Researcher: The target is the Cupin 2 conserved barrel domain protein from Ktedonobacterales.

Target sequence: MAIVRATESPRFDLPGVHFFGLLAPGRGSTELCTWRLEVDPVAGANGEPHQLDHEEVFVILEGSLTITIDGQAFDLGAGDALAVPARSLLSVANRTSAKASALVCIQAGFRATMASGEEIGTPPWAV

Starting minibinder: NEDEFEIPIRFQEGGKSYEIPLKVYLDDTDEDLEKKFEKLLKEQGLPYNEKFKRFFKWILLFIKSKKKKKKKKKQ

Predicted starting complex, target first:
Amino acid sequence: MAIVRATESPRFDLPGVHFFGLLAPGRGSTELCTWRLEVDPVAGANGEPHQLDHEEVFVILEGSLTITIDGQAFDLGAGDALAVPARSLLSVANRTSAKASALVCIQAGFRATMASGEEIGTPPWAV
Amino acid sequence: NEDEFEIPIRFQEGGKSYEIPLKVYLDDTDEDLEKKFEKLLKEQGLPYNEKFKRFFKWILLFIKSKKKKKKKKKQ
């Protein structure tokens, strides 16, 4: 059993996106990791398309996100959930003028690769 | 301005919060950016270890997207 308090959640700020680590192997989980994602409005950067070796779940908490899977865009609003299949090309954008946030869940130990096949690895908010 | 942008990279390490202002020129190579990141980490007393090398690849994922957006707006 593991609890990650909001005050203990490590924060990572990247261009247009903000990650708040929750459950992870380094914070007491064994099978799943979770984090909260915030995406800045309009100028919110989608990362380049990448692939994950496990299914990744998004639950939209606030605002709207456009999640592109294998070139097809899906607009999601608060309360919506999406499961992105393993090995699908994925990118996330906020195309609105309001902040958006989501809860993300994926298997612990997952690895990401670029569309080119180059290894990115496990992000620091999920270790 | 038009050929550059600055992003604050923020993270936590060993219970301490860090902020690294990374300046990006549109013509910077990935290697140029990696050298800048490594230098800024060392100035903060942090080693450029395997953890930070992986973190840099995630940072690049978002820098490349922002570079593309900025280039499209100039066209």

Modeller: All structures and binding changes here are computed rather than measured, and reflect how a prediction model judges each variant's interface.

Researcher: The first step is Arg10 to Gln in the binder's first strand. The arginine forms a salt bridge and a backbone hydrogen bond with the target's Asp13. What happens?

Modeller: Predicted binding is unchanged. Gln10 loses the salt bridge but keeps the backbone bond and still rests against Asp13, so the charge seems dispensable. The starting design remains the template.

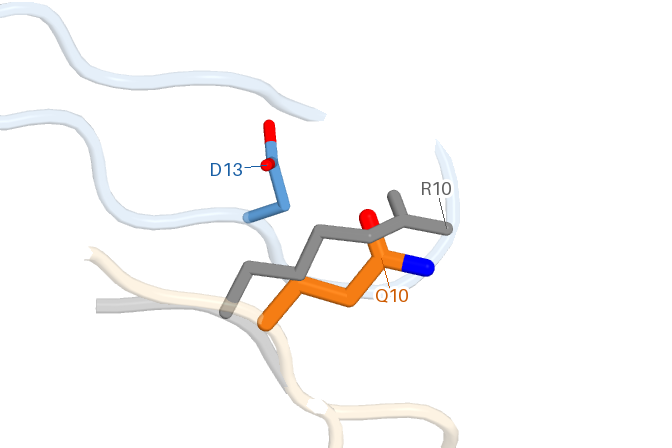
Arg10 to Gln beside Asp13, with the old side chain gray, the new one orange and target residues blue. Throughout, dashed lines are the polar contacts of just the one model drawn; the discussion ignores those that don't recur across predictions.

Researcher: What about Arg10 to Val, at that same contact with Asp13?

Modeller: The predicted effect is neutral, and Arg10 stays. Valine also preserves the backbone bond. Pairing between strands uses main-chain atoms, which probably explains why such different side chains serve equally well.

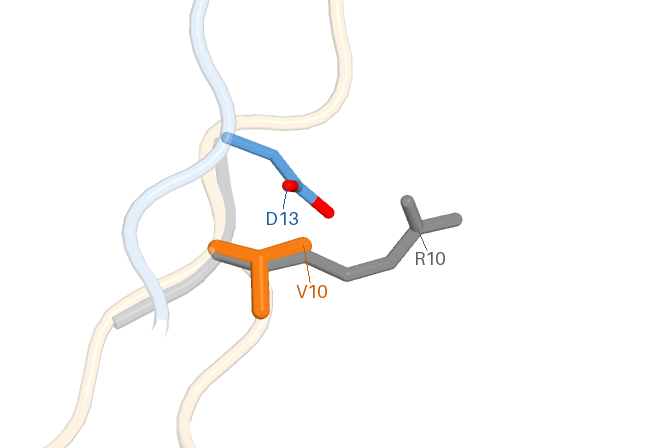
Arg10 to Val, shown with the target's Asp13.

Researcher: Next is Lys66 to Arg in the binder's second helix, where the lysine makes no consistent contact with the target.

Modeller: Predicted affinity stays about level, so the template stands. Arg66 only grazes the target's Pro15, and exchanging positive residues at the margin apparently matters little.

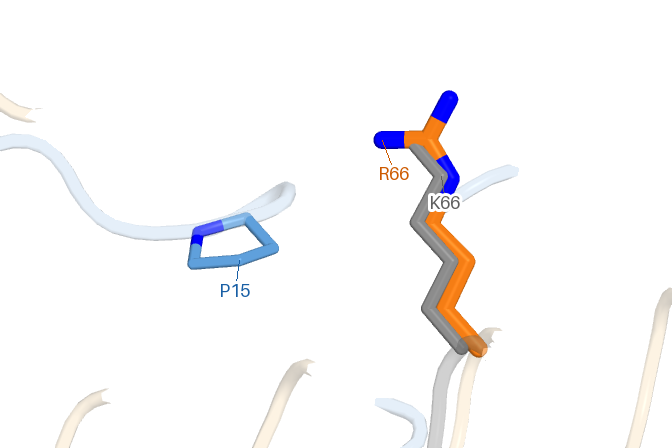
Lys66 to Arg, near the target's Pro15.

Researcher: Back in the first strand, Phe11 lies against the target's Phe12. How does Phe11 to Pro fare?

Modeller: It is a far poorer predicted binder and is dropped. Pro11 loses the aromatic contact. Proline also lacks an amide hydrogen and restricts the backbone, so it may disturb the strand next to the Asp13 pairing. This mutation cannot separate the two effects.

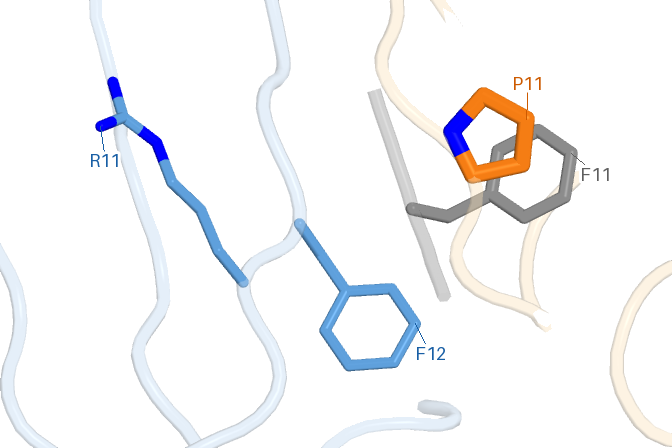
Phe11 to Pro, with the target's Arg11 and Phe12.

Researcher: And Leu40 to Ala? That leucine sits in the binder's first helix, off the interface.

Modeller: There is no real change in predicted binding, and Leu40 is kept. Alanine makes no lasting target contact either, which likely explains the indifference.

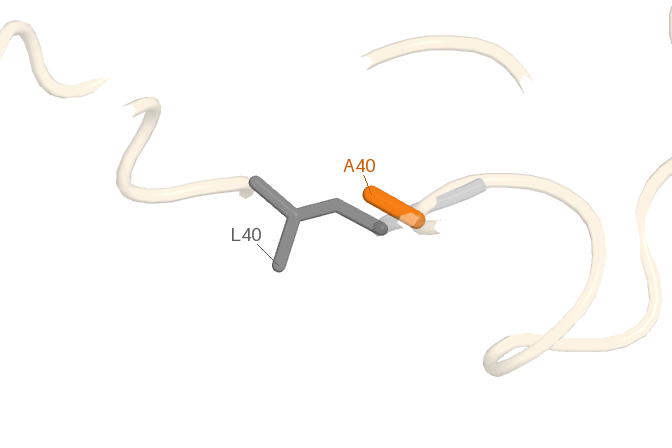
Leu40 to Ala, with no target residue close enough to be drawn.

Researcher: Phe55, in the second helix, contacts the target's Phe12, Leu14 and Pro124. What does Phe55 to Met do?

Modeller: Predicted affinity is about the same, leaving the template as it is. Met55 holds Phe12 and Pro124 but loses Leu14, while the binder's Ile9 picks up Phe12 and Leu14. A long, flexible hydrophobic chain seems an adequate substitute for the ring.

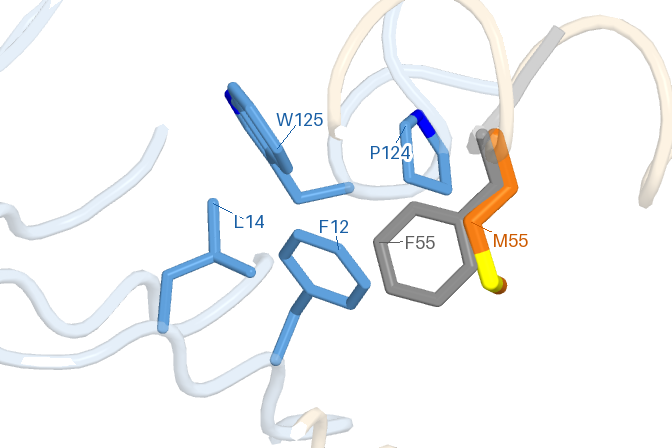
Phe55 to Met among the target's Phe12, Leu14, Pro124 and Trp125.

Researcher: And Phe55 to Ile, in the same hydrophobic patch?

Modeller: Predicted affinity is lower, so Phe55 stays. Ile55 touches the same target residues as methionine, so its contacts alone don't explain the difference. Its shorter shape, branched close to the backbone, may fill the space less well and suit the helix less.

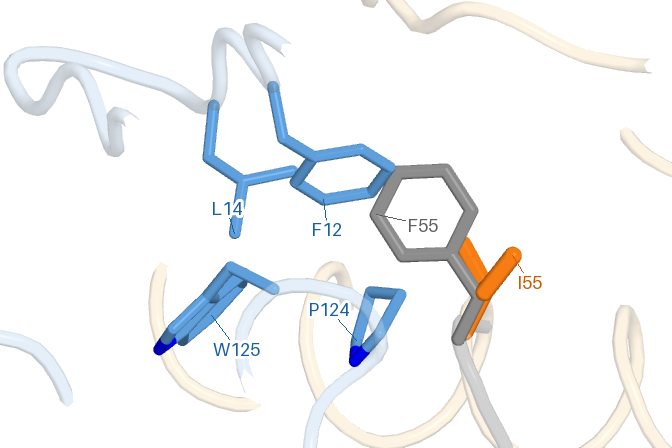
Phe55 to Ile, with the target's Phe12, Leu14, Pro124 and Trp125.

Researcher: Further along that helix comes Leu61 to Met. The leucine rests against the target's Glu48, His50 and Met114, and has a backbone hydrogen bond with Glu48.

Modeller: Predicted binding is improved, and this becomes the template. Met61 keeps the backbone bond and the contacts with Glu48 and His50, and reaches Gly47 and Ile120 in place of Met114. The binder's Arg54 also gains a hydrogen bond to the target's Thr122 backbone. An unbranched chain may settle more easily between the target's loops.

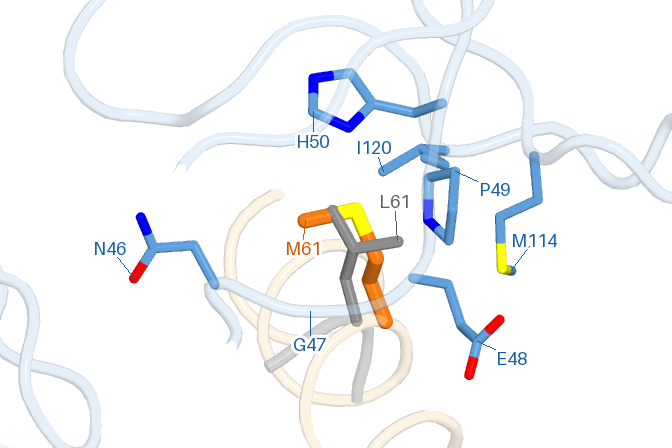
Leu61 to Met, with target residues including Gly47, Glu48, His50, Met114 and Ile120.

Researcher: Its neighbour Leu60 only brushes the target's Glu118. What comes of Leu60 to Ile?

Modeller: The predicted effect is negligible, and the mutation is not carried forward. Ile60 loses that faint contact, which presumably contributes little.

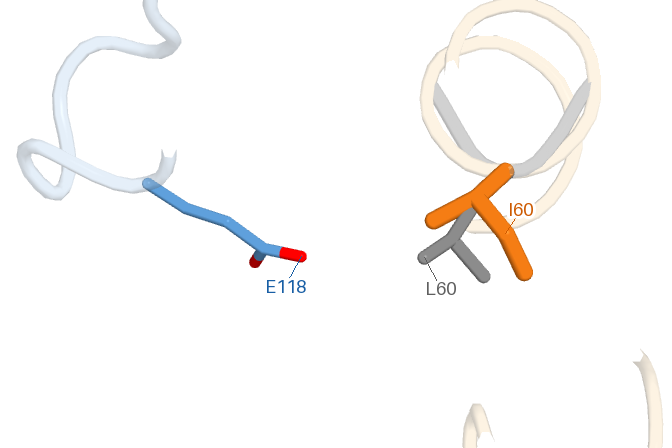
Leu60 to Ile, near the target's Glu118.

Researcher: The binder's Phe62 lies against the target's Leu14, Val17, Asn46 and Gly47. What about Phe62 to Leu?

Modeller: It is an equally good predicted binder, and the template holds. Leu62 trades those contacts for Pro15, and the binder's Met61 loses its backbone bond with Glu48. The contacts don't explain why this costs so little.

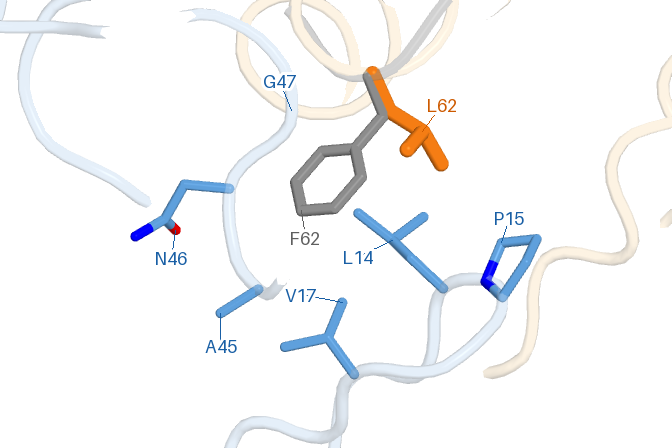
Phe62 to Leu, with target residues including Leu14, Pro15, Val17, Asn46 and Gly47.

Researcher: Now Phe55 to Asn. In the current template, the ring meets the target's Phe12, Leu14, Pro124 and Trp125.

Modeller: Predicted binding is sharply reduced, so Phe55 is retained. Asn55 reaches only Pro124. A small polar amide probably leaves this greasy patch poorly covered. With methionine tolerated and isoleucine falling short, the position appears to need both hydrophobicity and reach.

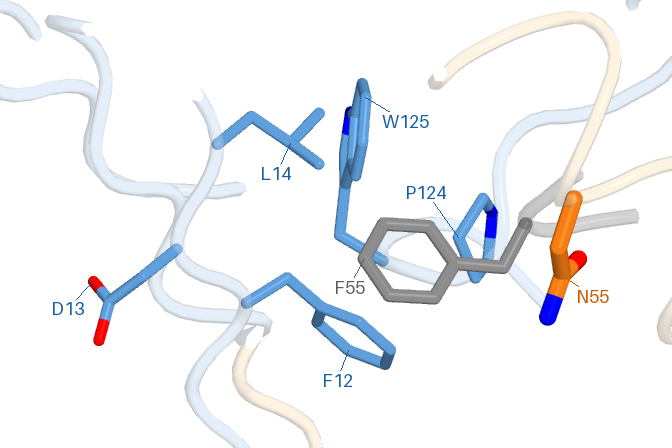
Phe55 to Asn, with the target's Phe12, Asp13, Leu14, Pro124 and Trp125.

Researcher: Then Phe62 to Lys, replacing the ring that meets Leu14, Val17, Asn46 and Gly47?

Modeller: Predicted affinity hardly moves, and Phe62 stays. Lys62 lies along the target's Pro15 and hydrogen-bonds to its backbone. As leucine is tolerated too, the ring seems optional despite its broad contacts. The binder's Phe11 also loses its contact with the target's Phe12 here, hinting that proline's earlier penalty comes more from the backbone.

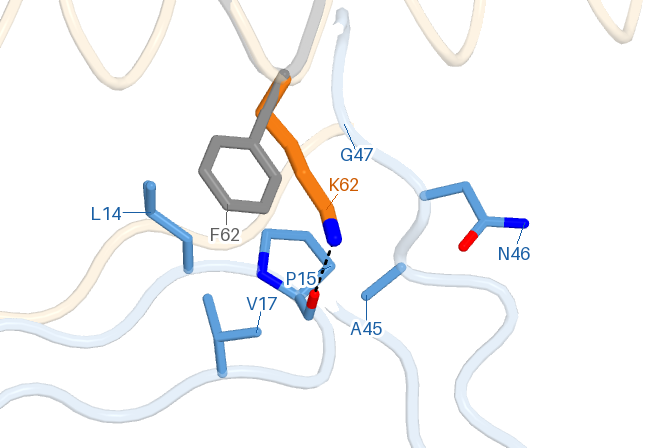
Phe62 to Lys, with target residues including Leu14, Pro15, Val17, Asn46 and Gly47.

Researcher: In the binder's first strand, Ile7 touches the target's Pro15. What does Ile7 to Phe do?

Modeller: Predicted affinity is higher, making this the new template, with Met61 retained. Phe7 covers Leu14 as well as Pro15. The binder's Pro8 now meets Pro15, and its Ile9 meets Leu14. Aromatic rings stack well against proline, and this one may seat the whole strand more closely.

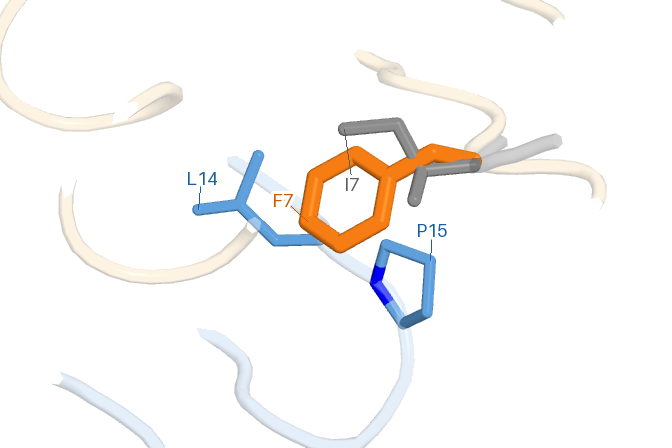
Ile7 to Phe, against the target's Leu14 and Pro15.

Researcher: From there, what about Phe7 to Gln, at that contact with Leu14 and Pro15?

Modeller: The predicted effect is negative, and Phe7 is kept. Gln7 touches only Pro15, while the binder's Pro8 loses Pro15 and its Ile9 moves from Leu14 to Pro15. A flexible polar chain seems a poor cover for this nonpolar surface, even though the binder's Arg10 regains its salt bridge with Asp13.

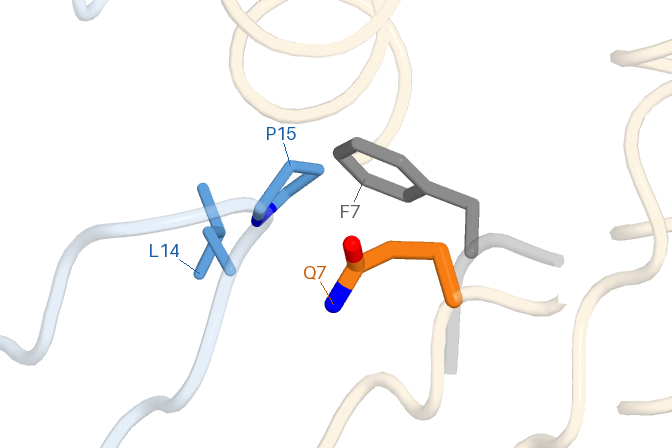
Phe7 to Gln, beside the target's Leu14 and Pro15.

Researcher: The binder's Gln12 skims the target's Ser9, Pro10 and Arg11. How does Gln12 to Arg fare?

Modeller: Predicted binding is essentially unchanged, so the template stays. Arg12 makes a backbone hydrogen bond with the target's Arg11. That bond needs no particular side chain, and lengthening the strand pairing seems to add little.

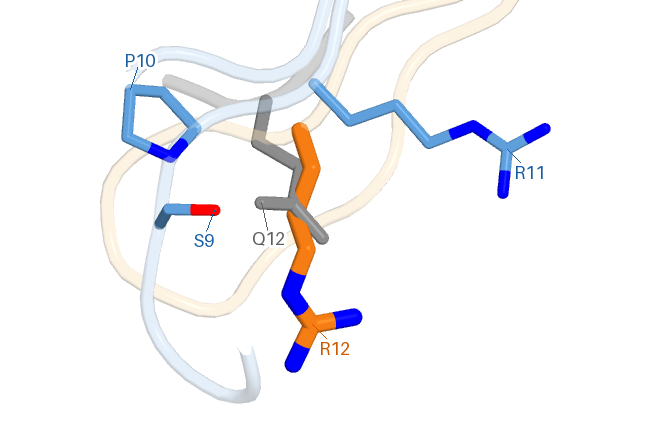
Gln12 to Arg, with the target's Ser9, Pro10 and Arg11.

Researcher: And Phe7 to Leu, again where the ring spans Leu14 and Pro15?

Modeller: This is a poorer predicted binder, and it is set aside. Leu7 keeps only Pro15, and the supporting contacts from the binder's Pro8 and Ile9 disappear. Isoleucine, glutamine and leucine all trail phenylalanine, suggesting that the broad, flat ring matters beyond hydrophobicity alone.

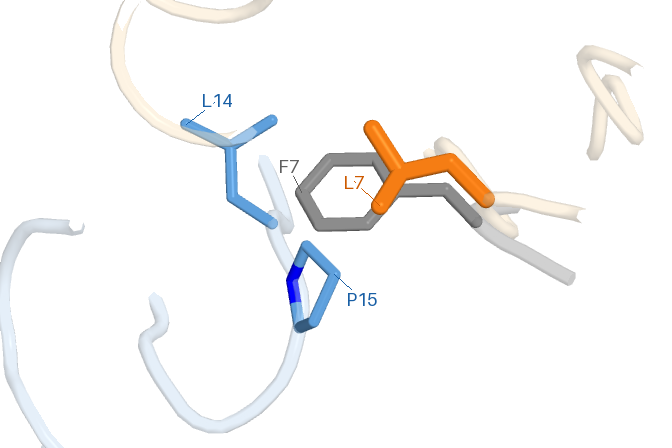
Phe7 to Leu, next to the target's Leu14 and Pro15.

Researcher: Which design is best overall?

Modeller: The one carrying Leu61 to Met and Ile7 to Phe. It is a far better predicted binder than the start, and its interface is modelled with confidence. In this structure Met61 touches Glu48, His50 and Met114, just as leucine does at the start, so the reason for its benefit remains tentative.

Final sequence: NEDEFEFPIRFQEGGKSYEIPLKVYLDDTDEDLEKKFEKLLKEQGLPYNEKFKRFFKWILMFIKSKKKKKKKKKQ

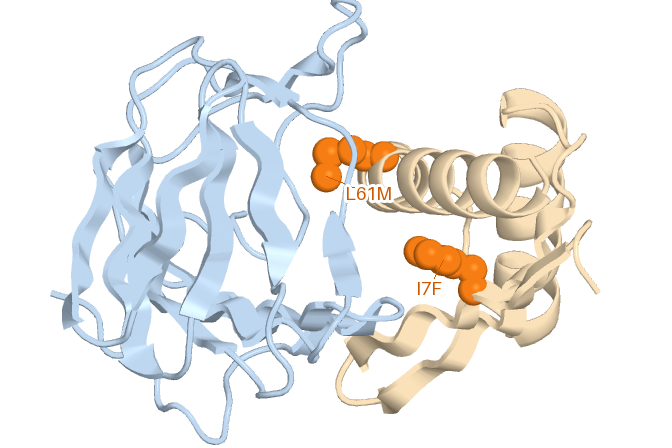
The whole final complex, with the target pale blue, the binder pale orange and the side chains that differ from the start as orange spheres.

Researcher: So what does this target want from a binder?

Modeller: The predictions favor hydrophobic cover over the target's Phe12, Leu14, Pro15 and Pro124, supplied by a strand and a helix together. That means an aromatic ring at binder position 7 and phenylalanine or methionine at 55, with the strand's backbone paired to Asp13. At 61 they favor methionine over leucine, beside the target's Glu48 and His50.

The binder's Trp58 nestles among the target's His50, Ala112, Ile120, Pro123 and Trp125 and hydrogen-bonds to the Gly121 backbone, while the binder's Ser65 and Lys68 engage Glu48. These contacts look worth preserving, though no step tests them. Binder positions 10, 12, 40, 60, 62 and 66 tolerate the substitutions tried, with no predicted gain. The predictions argue against proline at 11, isoleucine or especially a small polar residue at 55, and smaller aliphatic or polar side chains at 7.